# Designing a minibinder against ribosome-binding factor A

Ribosome-binding factor A is a bacterial protein that helps the small ribosomal subunit mature. The site addressed here spans a helix, the following loop and nearby strands, plus the helical C-terminal region.

Target sequence: MARIRIGRLESELTKIITRTISAKLRDKNLAFITIRNLELSNDMSYAKIFYTFIGKMNKKNVQTALEKSSGVFKSEIAKAKFMRKIPNLIFQFDDISEKTRSLDDIFEKIHAEQDKNENT

The starting binder, 65 residues in two helices: DPELEREYRRFLRVLARYQRMYEDVENNGASEEERRALERMALRFMDAHLRYHNALSRFLERAAQ

Predicted structure:
């Protein structure tokens, strides 16, 4: 029972966070991030929000911008009125560095092939 | 892997369009309609990014077998 309710709340929180980010595109640190996953604690006291980004963005600056926006995120969650207690938001960069290393090799190969085709 | 390449190319198209719209708004300012269009495109970018990531994860899982 509690796990099913948590899953529904995680889905709703993810939607709100994602839409709120889409409204904050004037902050260049938030323009190209994507929420990958959200894990709400069982007592609903905190939510871990896993994010990633594209481009040459500074991880520290993105993290700081997300943390500084926490009040806005919480306000939007409160407006939706689906939770009595608004969880603390913990933003965590998605740590897939070993998978990212392999992905970088794949991306470089694909980009080199695309550039070659475009030039011919 | 053709599936992964196709998802990556689709993601790149969405990203390129989103980047262009973002730069236009940054450089020239935007009407309310243009800002809402940018926000909708940002949501499409986020969705395309997730779909590419999922396709990549499936590819990596298969490669590990």
């Amino acid at each position: 029972m509690a796990r099913i309710r948590i899953g529904r709340l995680e889905s709703e929180l993810t939607k709100i966070i994602t839409r709120t980010i889409s409204a904050k595109l004037r902050d260049k640190n938030l323009a190209f991030i994507t929420i990958r996953n959200l894990e709400l604690s069982n007592d609903m006291s905190y939510a871990k929000i896993f994010y990633t980004f594209i481009g040459k963005m500074n991880k520290k600056n993105v993290q700081t911008a997300l943390e500084k926006s926490s009040g806005v995120f919480k306000s939007e969650i409160a407006k939706a009125k689906f939770m009595r207690k608004i969880p603390n938001l913990i933003f965590q960069f998605d740590d897939i560095s070993e998978k990212t290393r392999s992905l970088d090799d794949i991306f470089e190969k694909i980009h080199a092939e695309q550039d070659k085709n475009e030039n011919t | 892997d053709p599936e992964l390449e196709r998802e990556y190319r689709r993601f790149l198209r969405v990203l390129a369009r989103y980047q262009r719209m973002y730069e236009d708004v940054e450089n020239n300012g935007a009407s309310e309609e243009e800002r809402r269009a940018l926000e909708r495109m940002a949501l499409r970018f986020m969705d395309a990014h997730l779909r590419y990531h999922n396709a990549l994860s499936r590819f990596l899982e298969r490669a590990a077998q």

All structures and binding effects described here are computed predictions, and none has been measured. Each variant is built on and compared with the incumbent, the best design so far. Mutations carry forward only where stated.

## The helix and loop around target Arg26

E39R/L50Y replaces binder Glu39, which rests against target Ser22 and Ala23, and binder Leu50, which touches target Arg36. The pair is predicted to be severely damaging, and no reliable bound arrangement emerges. Repulsion from target Arg26 is plausible, but either mutation could be responsible.

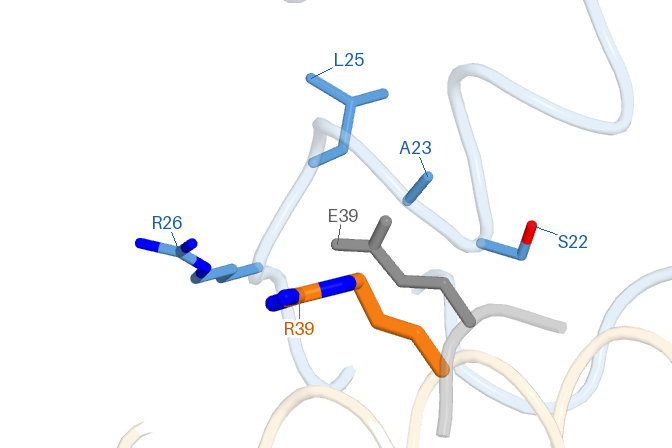
E39R is shown with the old side chain gray, the new one orange, and target Ser22, Ala23, Leu25 and Arg26 blue. In every panel, a dashed line is a polar contact in that particular model; only those that persist from model to model count as bonds in the text.

E39D alone shortens that same glutamate beside target Ser22 and Ala23. This variant is predicted to bind worse. The aspartate forms a salt bridge with target Arg26 but leaves Ser22, while binder Tyr22 and Leu38 lose target Leu25. Those losses may outweigh the charge pairing.

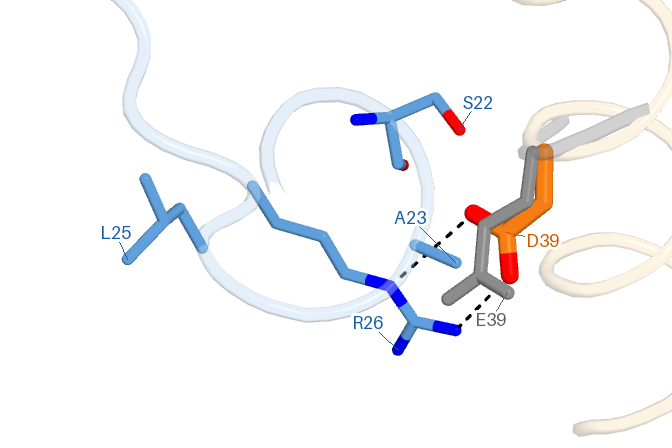
E39D sits beside target Ser22, Ala23, Leu25 and Arg26.

## The two ends of the interface

F59Q puts a polar amide in place of binder Phe59, which only grazes target Ile106. The mutation is expected to hurt. Glutamine makes no lasting contact, though so small a loss hardly explains the result.

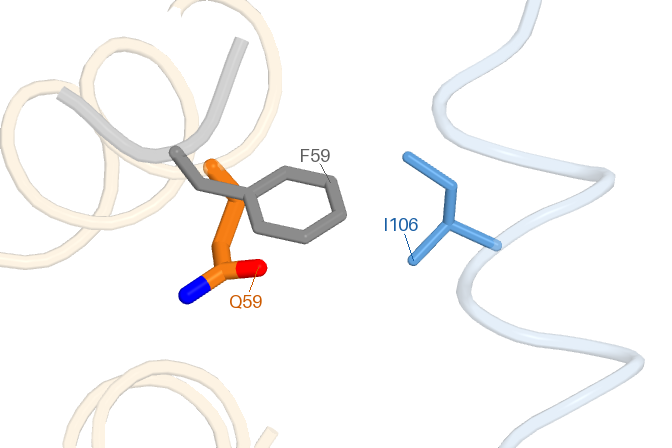
F59Q is drawn with target Ile106.

R35Q/M46Y changes binder Arg35, near the likewise positive target Arg26, and binder Met46, which lies against target Ile21 and Ser22. Predicted binding is worse. The glutamine hydrogen-bonds to Arg26, and the tyrosine trades Ile21 for target Thr18 and Thr34. Binder Tyr22 and Leu38 again lose target Leu25, so disturbed packing may cost more than relieving the repulsion gains.

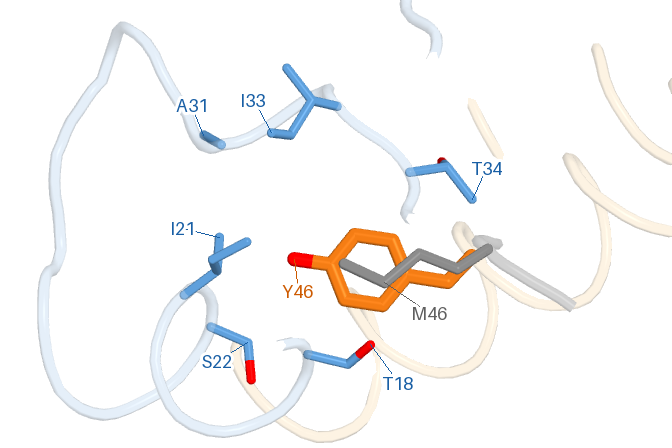
M46Y appears among target Thr18, Ile21, Ser22 and Thr34.

R35W/F59M revisits the binder arginine facing target Arg26 and the phenylalanine skimming target Ile106. The combination is predicted to be advantageous and becomes the incumbent. Tryptophan lies against target Leu25 and Arg26, methionine brushes target Leu103, and binder Glu26 gains a salt bridge to target Lys28. Exchanging a repelling charge for an aromatic surface probably suits Arg26, although neither mutation is tested alone.

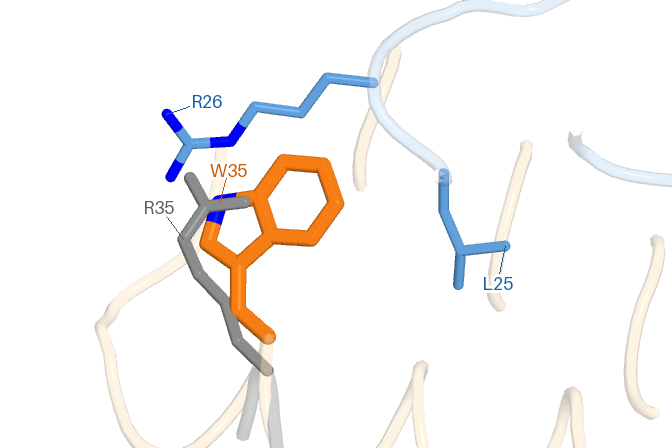
R35W is shown next to target Leu25 and Arg26.

## The strand at target Arg36

H53L replaces binder His53, which touches target Ile96 in the incumbent. It is expected to help, and is carried forward. Leucine rests on target Arg36, while binder Leu4 and Tyr8 lose target Phe107. The nonpolar side chain likely suits the hydrocarbon stem of the arginine.

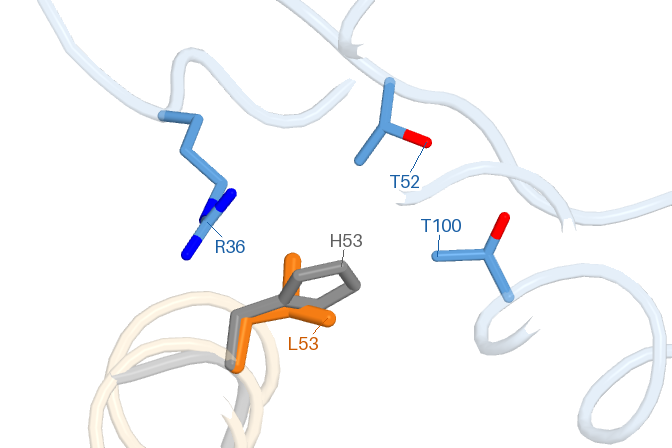
H53L is overlaid in the new pose with target Arg36, Thr52 and Thr100.

Q19Y/L53R alters binder Gln19, which contacts target Phe32, Phe107 and His111, and the new leucine on target Arg36. The variant is predicted to bind worse. Tyrosine keeps only Phe32, and the introduced arginine sets a positive charge near Arg36. Both lost packing and repulsion could contribute.

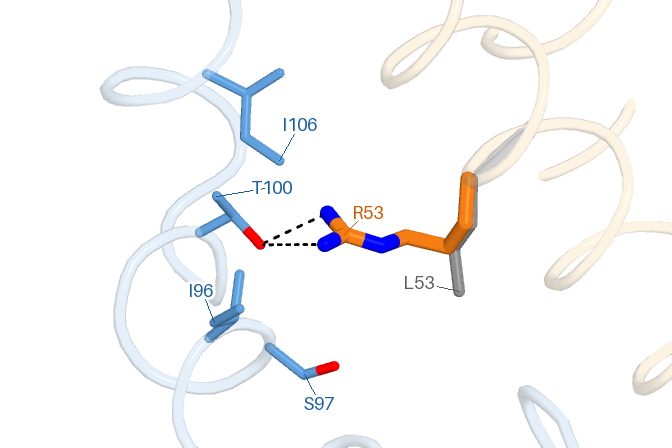
L53R is overlaid in the new pose with target Ile96, Ser97, Thr100 and Ile106.

S57E adds a negative charge at binder Ser57, a hydrogen-bond partner of target Arg36. The change is predicted to be tolerated, with no clear gain, so serine stays. A salt bridge replaces the hydrogen bond, perhaps an even trade given the cost of ordering and desolvating glutamate.

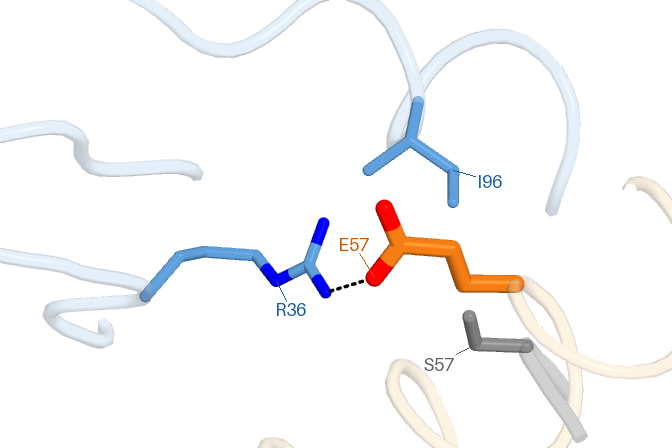
S57E is drawn with target Arg36 and Ile96.

## The loop through target Ala31 and its neighbors

L15F/Y18W enlarges two binder residues: Leu15, on target Phe32 and Ile54, and Tyr18, which touches target Ala31 and Phe32 and hydrogen-bonds to the Ala31 backbone. Together they are expected to hurt badly. Both keep those contacts and tryptophan adds target Leu25, though binder Gln19 loses Phe32. The contacts do not explain so large a drop.

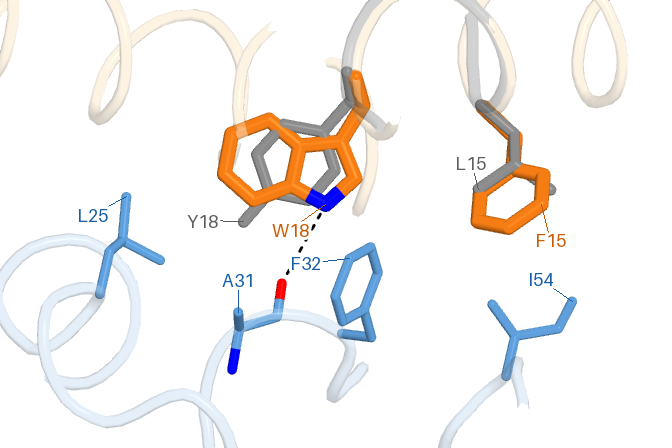
L15F/Y18W is overlaid in the new pose with target Leu25, Ala31, Phe32 and Ile54.

E39D/A42K shortens the binder glutamate on target Ser22 and Ala23 and lengthens binder Ala42, which touches target Leu25. This variant is predicted to bind better and becomes the incumbent. The binder shifts, and its lysine hydrogen-bonds to the backbone of target Ile21 and Leu30 while lying along Ile21, Ser22 and Ala31. The aspartate keeps both neighbors and pairs with target Arg26.

Binder Tyr22 and Leu38 lose target Leu25 once more, but lysine's amino group, well suited to backbone carbonyls, may now compensate. The earlier E39D result also points toward the lysine, though it comes from a different background.

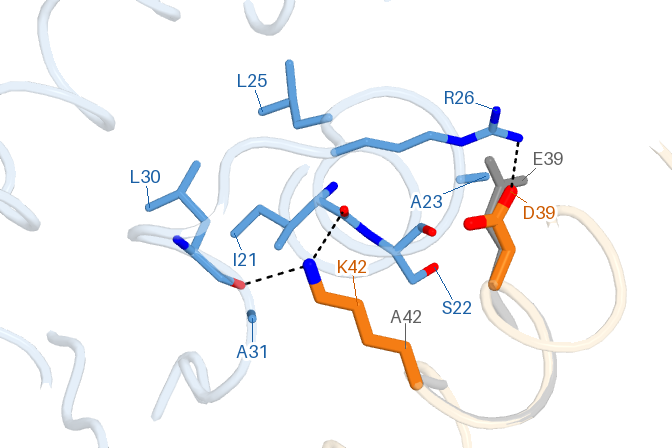
E39D/A42K is overlaid in the new pose with target Ile21, Ser22, Arg26, Leu30 and Ala31.

L43M gives binder Leu43, a neighbor of target Ser22, a longer reach. Predicted binding is about the same, and leucine remains. Methionine adds target Thr18 and Arg19, but these contacts may only offset the cost of restraining a flexible chain.

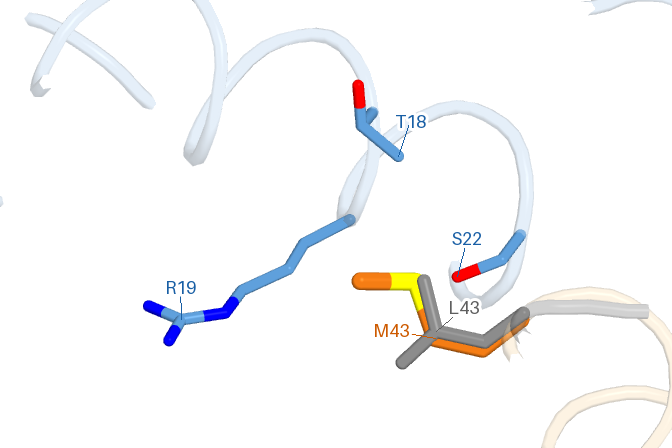
L43M lies by target Thr18, Arg19 and Ser22.

F11Y adds a hydroxyl to binder Phe11, which leans on target Ile54. It is predicted to be tolerated but is not adopted. Tyrosine only just reaches Ile54, suggesting that this particular contact contributes little.

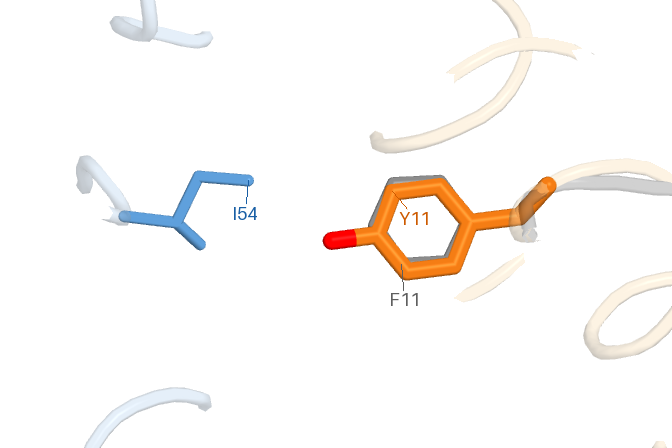
F11Y is overlaid in the new pose with target Ile54.

W35N/K42I replaces the binder tryptophan on target Arg26 and the lysine bonded to target Ile21 and Leu30. The result is predicted to bind far worse. Asparagine hydrogen-bonds to Arg26 and isoleucine touches only target Ser22, while binder Asp39 and Met46 also lose packing. Isoleucine's side chain cannot bond to the backbone, a likely cause, though losing the aromatic ring may matter too.

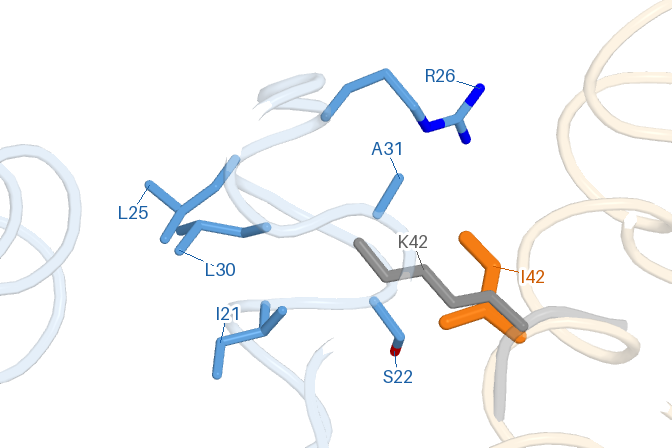
K42I is shown among target Ile21, Ser22, Leu30 and Ala31.

## Target Phe32 and the C-terminal helix

Y22S/L53F shrinks binder Tyr22, which covers target Ala31 and Phe32, and enlarges binder Leu53 on target Arg36. This is predicted to be highly damaging. The binder moves, serine has no stable partner, and binder Tyr18 loses its packing against Ala31. Phenylalanine keeps Arg36 and adds target Lys99. Uncovering the loop seems the likelier cause, but the two effects cannot be separated.

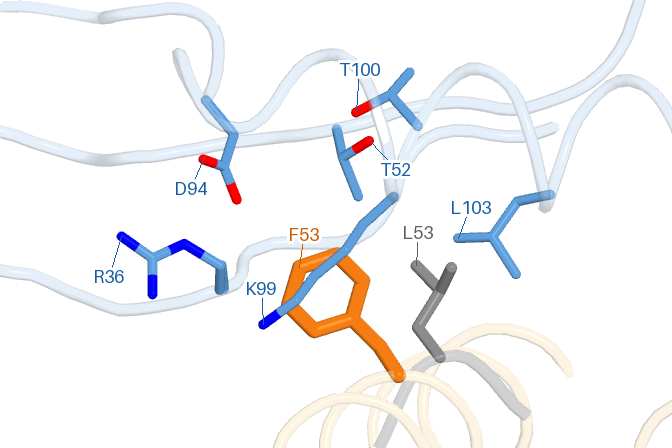
L53F appears with target Arg36, Lys99, Thr100 and Leu103.

L60I swaps binder Leu60, in contact with target Leu103, for its isomer. The effect is expected to be neutral, and the incumbent stands. Isoleucine leaves Leu103 and merely skims target Lys99, so this peripheral contact appears dispensable.

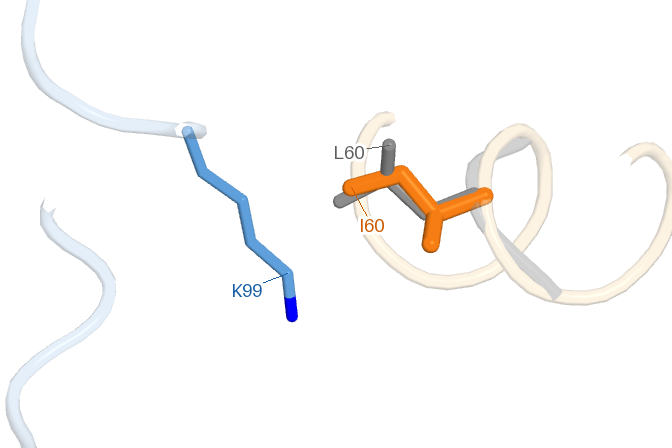
L60I is overlaid in the new pose with target Lys99.

Y18I/Y52N removes two binder tyrosines. Tyr18 meets target Phe32 and bonds to the Ala31 backbone, and Tyr52 hydrogen-bonds to target Asp104. The pair is expected to hurt greatly. No dependable pose is found, so the new contacts are unknown, but losing either ring with its hydrogen bond could be the reason.

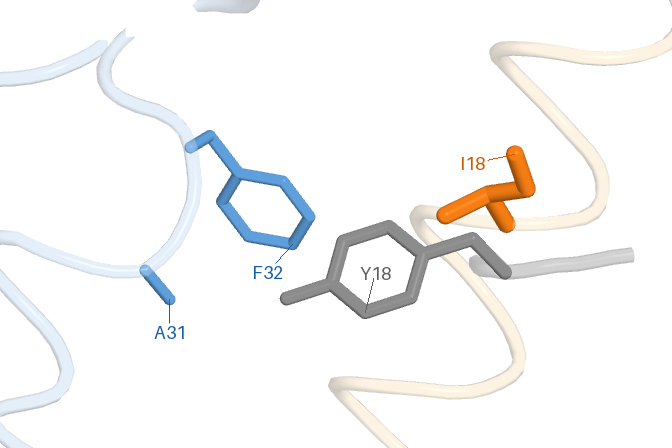
Y18I is drawn with target Ala31 and Phe32.

## The whole interface

The best design overall carries R35W/E39D/A42K/H53L/F59M. It is predicted to bind far better than the start, and its interface is modelled with confidence.

Final sequence: DPELEREYRRFLRVLARYQRMYEDVENNGASEEEWRALDRMKLRFMDAHLRYLNALSRMLERAAQ

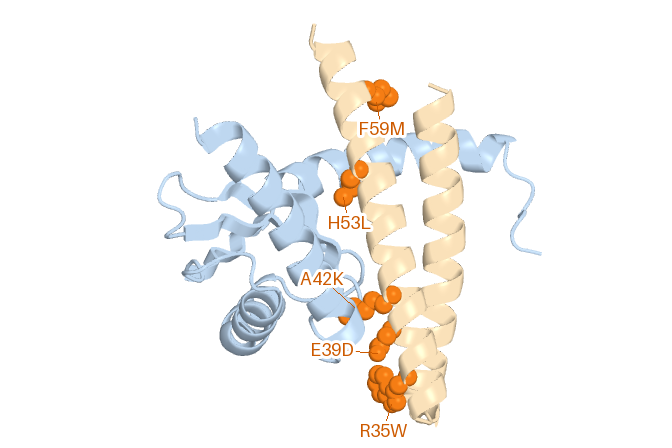
The final complex shows the target in pale blue, the binder in pale orange, and side chains changed from the start as orange spheres.

The predictions favor a binder that holds the target loop from both helices. On the first, binder Leu15, Tyr18, Gln19 and Tyr22 gather around target Phe32, with Tyr18 bonded to the target backbone. On the second, they favor lysine at 42 for further backbone bonds, accompanied by aspartate at 39 and an aromatic residue at 35 facing target Arg26. Leucine at binder position 53, against target Arg36, is the only gain shown by a single mutation. Binder Phe45 and His49 also contact the target but are untested.

The predictions disfavor variants that put arginine near target Arg26 or Arg36, or replace binder Tyr18, Tyr22, Lys42 or Met46, although that evidence comes from paired mutations. F59Q and E39D are each unfavorable alone in the starting design. Binder positions 11, 43, 57 and 60 accept the changes tried, and an extra contact or salt bridge does not by itself ensure better predicted binding.